Interviewer: The target is a DUF6883 domain-containing protein from Pseudomonadota, possibly just one domain of it, and the binder is a nanobody.

Target sequence: MLDPAHPKNQTKANWFDQALGFNQSNWQNLASQLYFDPATAVATKSTQYGQTYEQVIPIAGVNGKTINTTFVFLQDNTGTVRLVTGIPAKK

Starting nanobody: EVQLVESGGGLVQPGGSLTLSCAASGFTSSDNSMAWYRQAPGKKRELVAFILDFGGTEYMDSVKGRFTISRDNAKNSVYLQMNSLRAEDTAVYYCAAFDSDRREESWGQGTLVTVSS

Computed backbone of the complex, before any changes:
């Protein structure tokens, strides 16, 4: 569920909608394109809870555009990887 | 400086419900994904659910259909509604939040949920 009550959350949600056409009703389309590839992901920070990575994924929007978008993943100490956030593209 | 405070834990019978709350403060950015983890005695910590700052929720398979994560961005709070609780849900539940500007995850001290008849 997207919650637009916070201005910055609304801005990020608006970017995914305006740039790629994603919203709450079709979020699974975006989710199906996400993957973690240790060969291309860049380790960024290590903590007691695991290792964070940034990975650029070419995301095909429902509007026909493809934009290289950065996603942050966390690999925990059991080896399980989860998506943490996406970073709207600039330029 | 990021602080997370969990509440709402307690003792509940199997089949019962609880709502966990987590209040967050001290973020320098509103780009914060939030998650609930749990750790039962003698077990590894496991991810229960997360909610992304731009939407999207995911759940571990064993809680799908029973637990719901939600957030109130005006209060910088995340919630975990737990229904149809089972003995295996007994654990300390931790709130975690990721600050994308700092590339850091922060954690609360945990709240105990005990499911017992």
């Amino acid at each position: 569920m997207l919650d637009p009550a916070h201005p910055k959350n609304q801005t990020k949600a608006n970017w995914f909608d305006q740039a790629l056409g994603f919203n709450q009703s079709n979020w699974q389309n975006l989710a199906s394109q996400l993957y973690f590839d240790p060969a291309t992901a860049v380790a960024t920070k290590s903590t007691q809870y695991g290792q964070t990575y940034e990975q650029v994924i070419p995301i095909a929007g429902v509007n026909g555009k493809t934009i290289n978008t950065t996603f942050v993943f966390l690999q925990d100490n059991t080896g399980t990887v989860r998506l943490v956030t996406g970073i709207p593209a600039k330029k | 400086e990021v602080q997370l405070v969990e509440s709402g834990g307690g003792l509940v019978q199997p089949g019962g419900s609880l709502t966990l709350s987590c209040a967050a403060s001290g973020f320098t950015s509103s780009d914060n994904s939030m998650a609930w983890y749990r750790q039962a005695p003698g077990k590894k910590r496991e991810l229960v659910a997360f909610i992304l700052d731009f939407g999207g929720t995911e759940y571990m398979d064993s809680v799908k259909g029973r637990f719901t994560i939600s957030r109130d961005n005006a209060k910088n709070s995340v919630y975990l509604q737990m229904n149809s609780l089972r003995a295996e849900d007994t654990a300390v539940y931790y709130c975690a939040a990721f600050d994308s500007d700092r590339r850091e995850e922060s954690w609360g001290q945990g709240t105990l949920v005990t499911v017992s008849s």

How does the starting design sit?

Designer: Every structure and outcome here is a computed prediction, untested by experiment. Numbering is sequential along each chain, with no antibody scheme.

In the binder's CDR2 loop, Phe54 nestles among target Lys12, Phe16, Trp27, Thr85 and Gly86. Leu52 rests on target Trp27, Leu83 and Val84, and Asp53 pairs with target Lys12. In CDR3, Phe98 lies against target Thr52 and Val84, while Arg103, Glu104 and Glu105 form salt bridges with target Glu54, Lys45 and Arg82, respectively. Each mutant is made from, and compared with, the best design so far, which we call the parent sequence.

Interviewer: Take binder Glu105, with its bridge to target Arg82. Does E105L do anything to binding at all?

Designer: Not really, it's predicted to be about neutral, so the parent sequence stays. Leucine gives up the bridge and only grazes target Leu74. The binder shifts and gains hydrogen bonds to target Thr85 and Lys12, which may compensate.

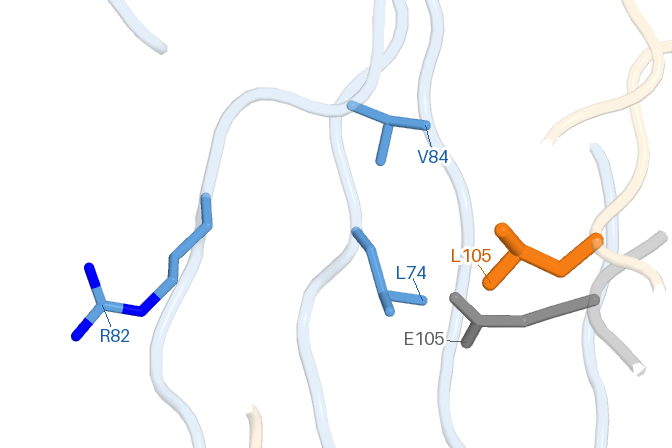
E105L beside target Leu74, Arg82 and Val84, with the old side chain gray, the new one orange and target residues blue. Dashes in these pictures mark polar contacts in a single prediction; only those that persist from model to model count as bonds in the text.

Interviewer: Binder Phe54 sits against target Phe16 and Trp27, and Arg103 pairs with target Glu54. Does F54Y+R103S impair binding?

Designer: Yes, predicted binding is impaired. No reliable pose emerges, so contacts can't tell us whether the added hydroxyl or the lost charge is responsible.

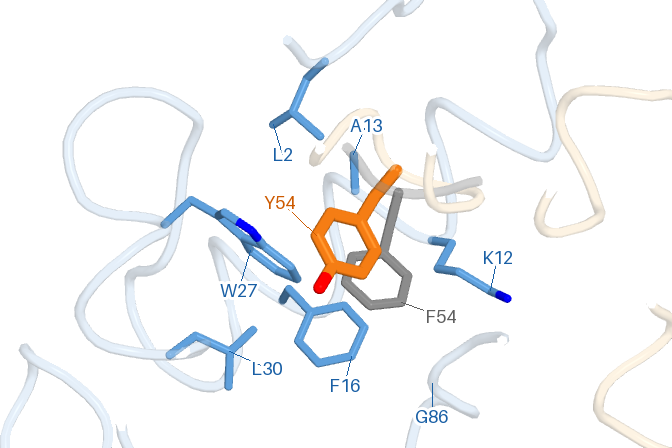
F54Y laid onto the earlier design's pose, near target Lys12, Phe16 and Trp27.

Interviewer: Binder Gly56 just brushes target Met1 and Trp27. If the G56F mutant were made, would it lose grip?

Designer: No, its grip is expected to tighten, and it becomes the parent sequence. Phe56 contacts target Trp27, Leu30, Ala31, Leu34 and Leu83, and the backbone of binder Gly55 gains a hydrogen bond to that tryptophan. The ring probably covers a hydrophobic patch that glycine leaves bare.

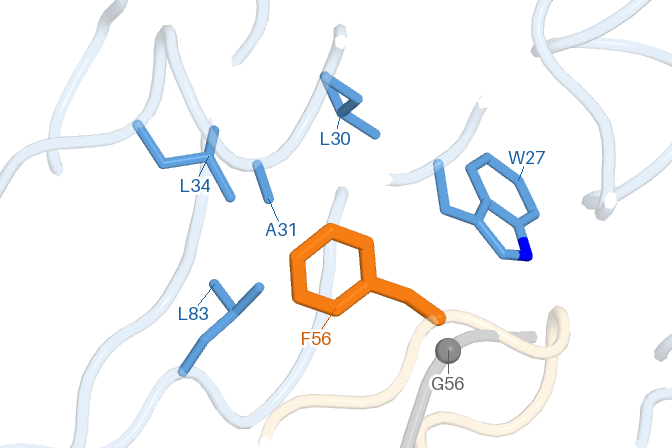
G56F among target Trp27, Leu30, Ala31, Leu34 and Leu83.

Interviewer: Binder Ser100 hardly reaches target Thr85, and Arg103 now leans on target Lys45. Does S100V+R103H do anything to binding?

Designer: Yes, it strengthens predicted binding, and both replacements carry forward. Val100 rests on target Val84 and Thr85. His103 fits against target Lys45, Thr47 and Thr52, hydrogen bonding to the lysine's backbone and both threonines. A compact polar ring seems suited to those strands, though either replacement could supply the gain.

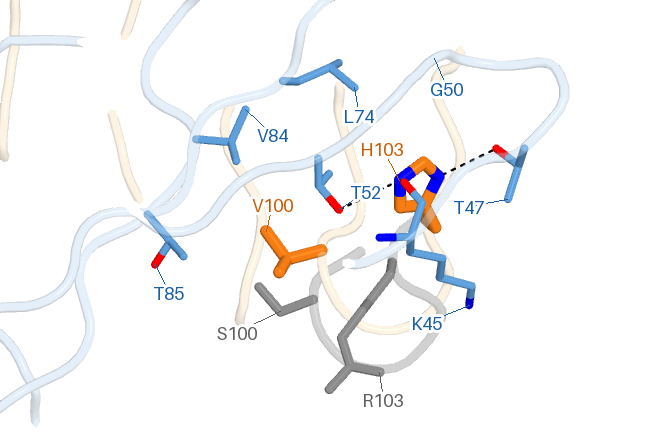
S100V+R103H with target Lys45, Thr47, Thr52, Val84 and Thr85.

Interviewer: Binder Asp53 now only skims target Lys12 and Thr85, while Gly55 has its backbone bond to target Trp27. Does D53N+G55R impair binding?

Designer: Yes, modelled binding suffers. Asn53 grazes target Trp27, Arg55 finds no steady partner, and the binder shifts, losing a salt bridge from its Asp31 to target Lys12. Making the loop more positive near that lysine may be unfavorable, or the loop may need glycine's flexibility.

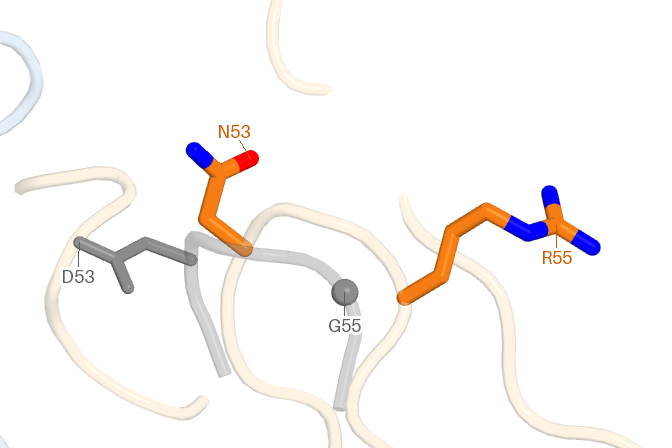
D53N+G55R with the old binder laid onto the new pose and no target residue close enough to draw.

Interviewer: Binder Gly55 bonds to target Trp27, and His103 to target Lys45, Thr47 and Thr52. Would a G55Y+H103T mutant lose grip?

Designer: Yes, its predicted grip loosens greatly. There is no dependable pose to explain why, and the two replacements can't be separated.

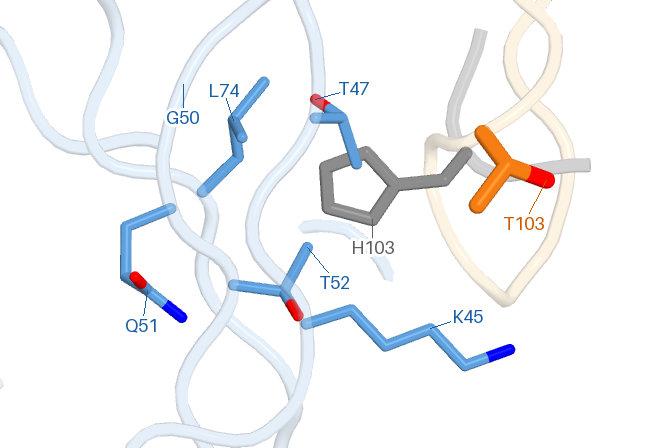
H103T near target Lys45, Thr47 and Thr52.

Interviewer: Next to Gly55 and its backbone bond, binder Phe56 covers the patch around target Trp27. Does G55R+F56I affect binding at all?

Designer: Yes, it weakens computed binding. Arg55 lies against target Trp27 without the hydrogen bond. Ile56 keeps target Leu30, Ala31 and Leu34 but misses Trp27 and Leu83. Isoleucine may be too small to span the patch, although the arginine could also cost something.

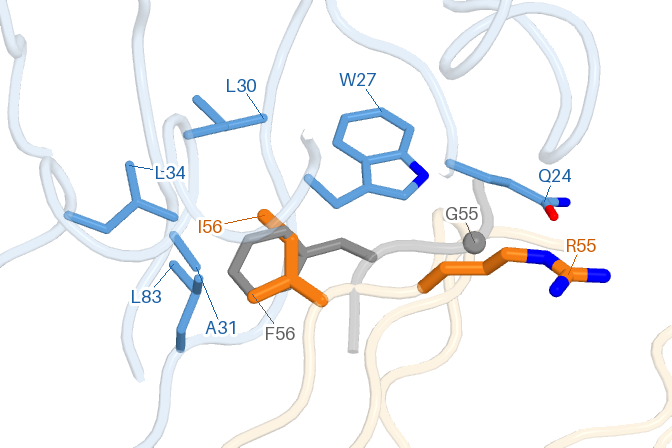
G55R+F56I with target Trp27, Leu30, Ala31, Leu34 and Leu83.

Interviewer: Binder Asp31 pairs with target Lys12, and Leu52 lies along target Leu83, Val84 and Thr85. Does D31N+L52Q impair binding?

Designer: Yes, severely in the prediction, which offers no trustworthy pose. Removing a charge while making a hydrophobic contact polar plausibly undermines two supports at once.

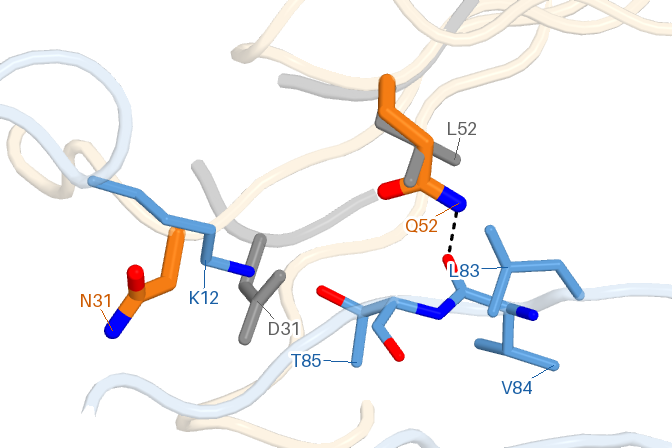
D31N+L52Q near target Lys12, Leu83, Val84 and Thr85.

Interviewer: Binder Phe56 touches target Trp27, Leu30, Ala31, Leu34 and Leu83. If the F56G mutant were made, would it lose grip?

Designer: Yes, its grip is expected to loosen sharply. Gly56 merely brushes target Trp27, the pose shifts, and binder Gly55 loses its hydrogen bond. This replacement comes alone, so it is good evidence that the ring anchors the interface.

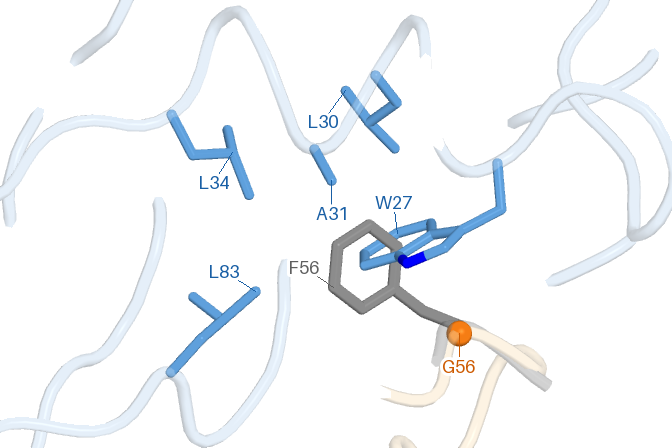
F56G beside target Trp27, Leu30, Ala31, Leu34 and Leu83.

Interviewer: Binder Arg102 scarcely meets target Lys45, whereas His103 bonds to it and to target Thr47 and Thr52. Does R102E+H103Q do anything to binding?

Designer: Yes, it's predicted to weaken it. Glu102 stays peripheral, and Gln103 rests only on target Lys45, without the hydrogen bonds. Binder Glu104 also leaves target Tyr49. Losing histidine's contacts is a likely cause, though the charge reversal may contribute.

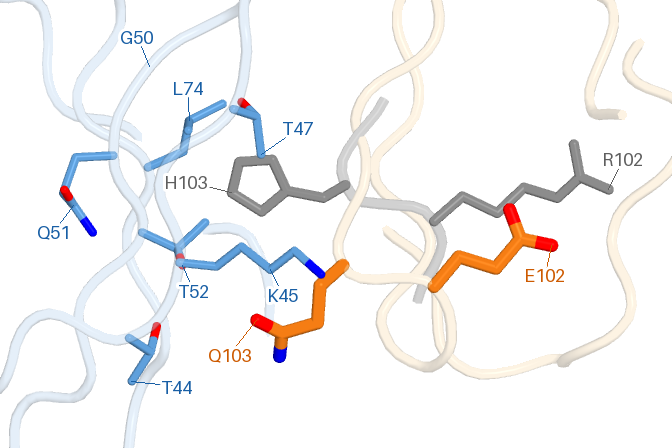
R102E+H103Q with target Lys45, Thr47 and Thr52.

Interviewer: Binder Phe54 contacts target Lys12, Ala13, Phe16 and Trp27, and Phe98 contacts target Thr52, Leu74 and Val84. Does F54N+F98I impair binding?

Designer: Yes, modelled binding is badly impaired, and no convincing pose remains. Removing both rings presumably sacrifices much nonpolar packing, but each one's share is unknown.

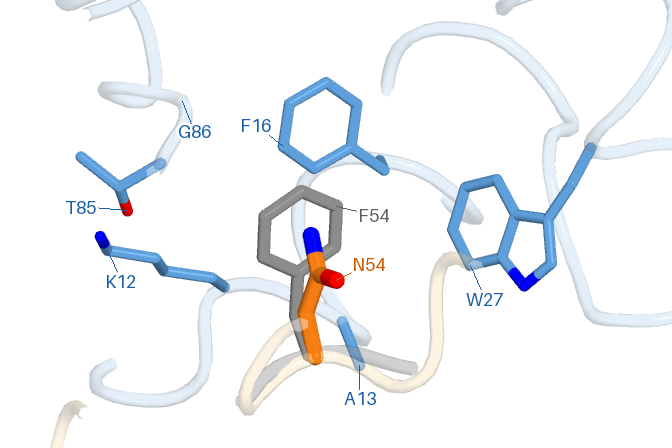
F54N laid onto the earlier design's pose, near target Lys12, Ala13, Phe16 and Trp27.

Interviewer: With binder Phe56 on the hydrophobic patch and Arg102 just reaching target Lys45, would F56G+R102L lose grip?

Designer: Yes, its computed grip is far looser. The binder shifts, with Gly56 only grazing target Trp27 and Leu102 only grazing target Lys45. This resembles F56G alone, so the missing ring is probably explanation enough.

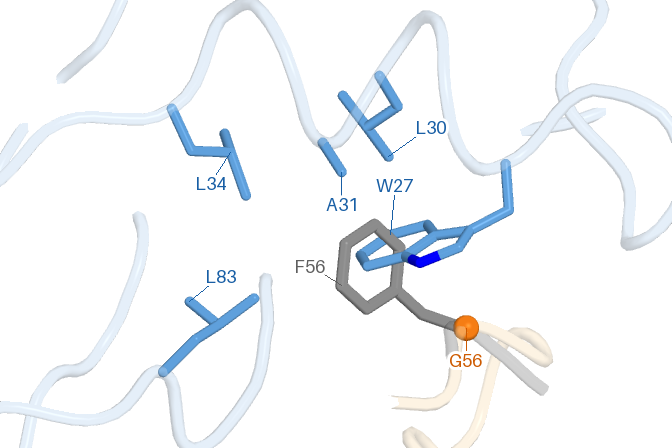
F56G with target Trp27, Leu30, Ala31, Leu34 and Leu83.

Interviewer: Binder Leu52 lies on the target strand from Leu83 to Thr85. Glu105 touches target Tyr49 and bridges to target Arg82. Does L52F+E105D change binding at all?

Designer: Yes, it greatly weakens predicted binding. Without a reliable pose, I can only suggest that phenylalanine crowds the strand or that the shorter aspartate struggles to reach the arginine.

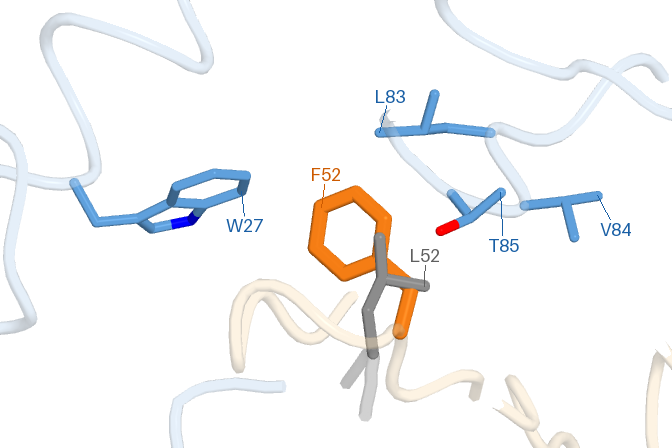
L52F beside target Trp27, Leu83, Val84 and Thr85.

Interviewer: Binder Phe98 sits on target Thr52, Leu74 and Val84, near the hydrogen bonds of binder His103. Does F98W+H103K impair binding?

Designer: Yes, binding is predicted to be impaired. In a shifted pose, Trp98 keeps target Thr52 and Val84 but loses Leu74, and Lys103 only skims target Lys45 and Thr47. The lost hydrogen bonds may matter, but this pair alone can't assign blame.

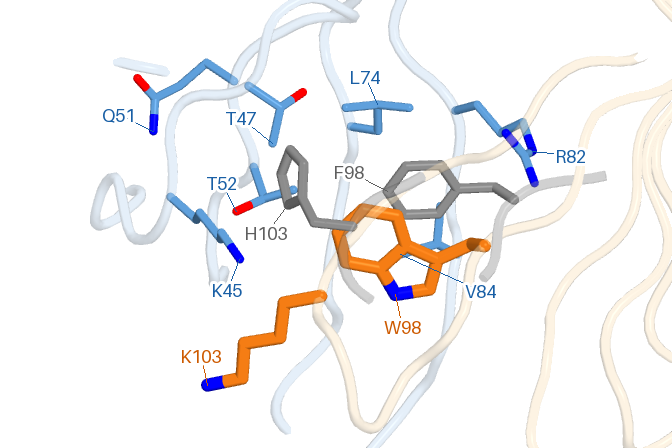
F98W+H103K with target Lys45, Thr47, Thr52, Leu74 and Val84.

Interviewer: Suppose only binder His103 changes, with its bonds to target Lys45, Thr47 and Thr52. Would the H103K mutant lose grip?

Designer: Yes, its modelled grip loosens. Lys103 contacts only target Lys45, and binder Glu104 leaves target Tyr49. A flexible, positive chain seems a poor substitute for the ring, and it could account for the previous mutant's loss.

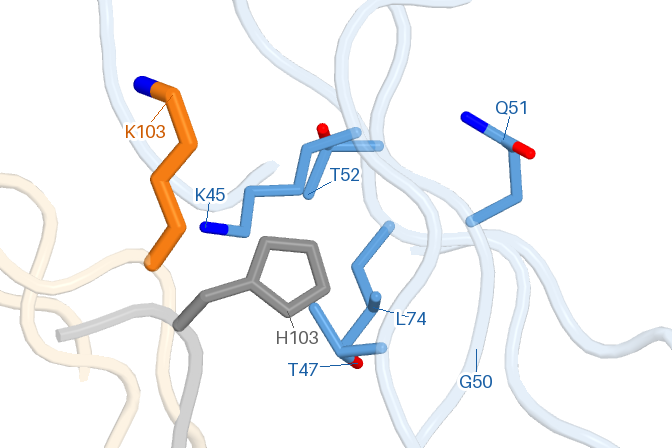
H103K near target Lys45, Thr47 and Thr52.

Interviewer: Binder Phe54 and Phe56 share target Trp27, the first also reaching target Phe16 and the second the leucine-rich patch. Does F54L+F56Y do anything to binding?

Designer: Yes, it weakens expected binding a great deal. Leu54 keeps target Ala13 and Phe16 but loses Lys12 and Trp27, while Tyr56 loses target Leu30 and Leu34. The smaller side chain and the hydroxyl on a greasy surface may both hurt.

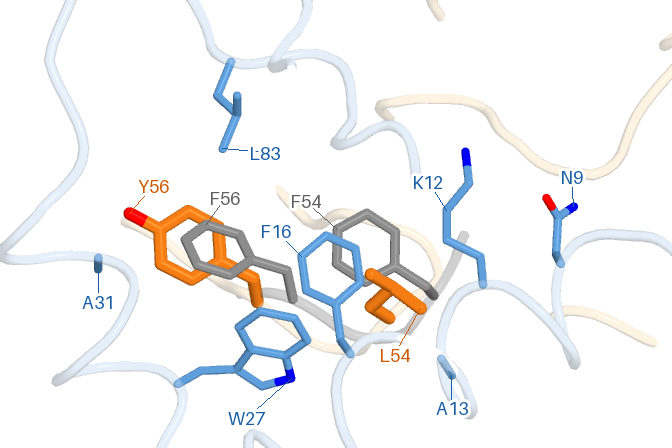
F54L+F56Y among target Lys12, Ala13, Phe16, Trp27, Ala31 and Leu83.

Interviewer: Binder Glu58 hardly touches target Ala31, and Phe98 rests on target Thr52, Leu74 and Val84. Does E58D+F98W impair binding?

Designer: No, it improves predicted binding, and this becomes the parent sequence. Trp98 keeps those three contacts and adds target Tyr49, while Asp58 just brushes target Gln28 and Ala31. The pose shifts, parting binder Asp31 from target Lys12 and binder His103 from target Thr52. The larger ring plausibly helps when histidine occupies position 103, but a contribution from Asp58 can't be excluded.

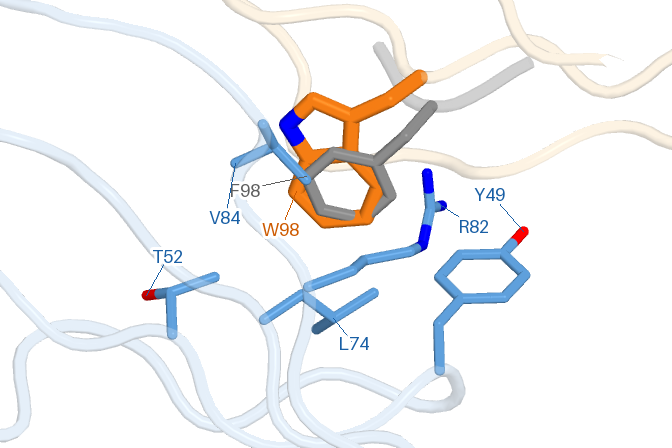
F98W with target Tyr49, Thr52, Leu74, Arg82 and Val84.

Interviewer: Binder Val100 now rests on target Thr85. If the V100W mutant were made, would it lose grip?

Designer: Yes, its grip is predicted to loosen. Trp100 still contacts only target Thr85, and target Tyr49 trades packing with binder Glu104 for a bond to the backbone of binder Glu105. These contacts don't clearly explain the loss.

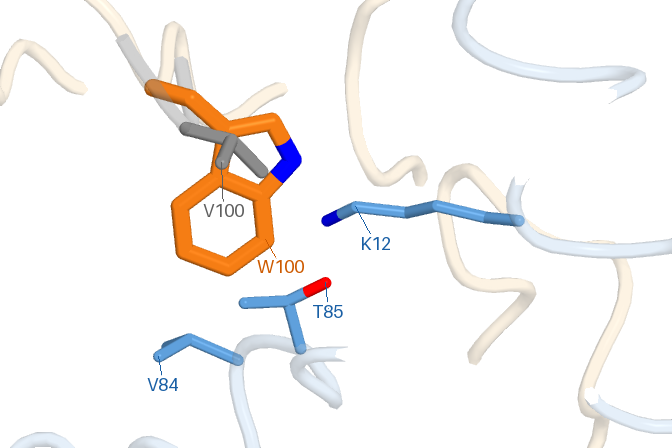
V100W near target Lys12, Val84 and Thr85.

Interviewer: Which design comes out best overall?

Designer: The one carrying G56F+E58D+F98W+S100V+R103H. Its predicted binding is far better than the starting design's, and its interface is modelled with confidence.

Final sequence: EVQLVESGGGLVQPGGSLTLSCAASGFTSSDNSMAWYRQAPGKKRELVAFILDFGFTDYMDSVKGRFTISRDNAKNSVYLQMNSLRAEDTAVYYCAAWDVDRHEESWGQGTLVTVSS

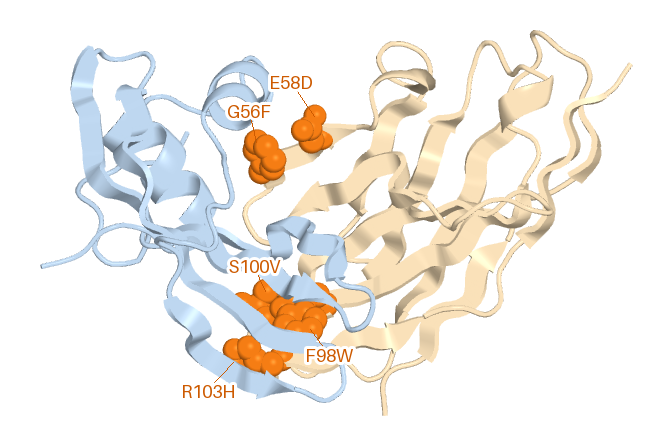
The final complex, with the target pale blue, the binder pale orange and side chains that differ from the start as orange spheres.

Interviewer: What does this target want from a binder?

Designer: The predictions favor phenylalanines at binder positions 54 and 56, around target Trp27, with the clearest evidence for Phe56. They favor keeping Gly55 between them and Leu52 against the target's Leu83 to Thr85 strand, although those positions, like 54, change only in paired replacements.

In CDR3, they favor a large aromatic at 98, valine over tryptophan at 100, and histidine at 103, even though its only clear contact in the final pose is with target Lys45. Binder Asp53 and Glu105 supply salt bridges to target Lys12 and Arg82, though the latter looks dispensable in the starting design.

They argue against stripping the ring from 56 or putting lysine at 103 and, less directly, against making the CDR2 hydrophobic residues smaller or more polar, or adding bulk at 52 or 55.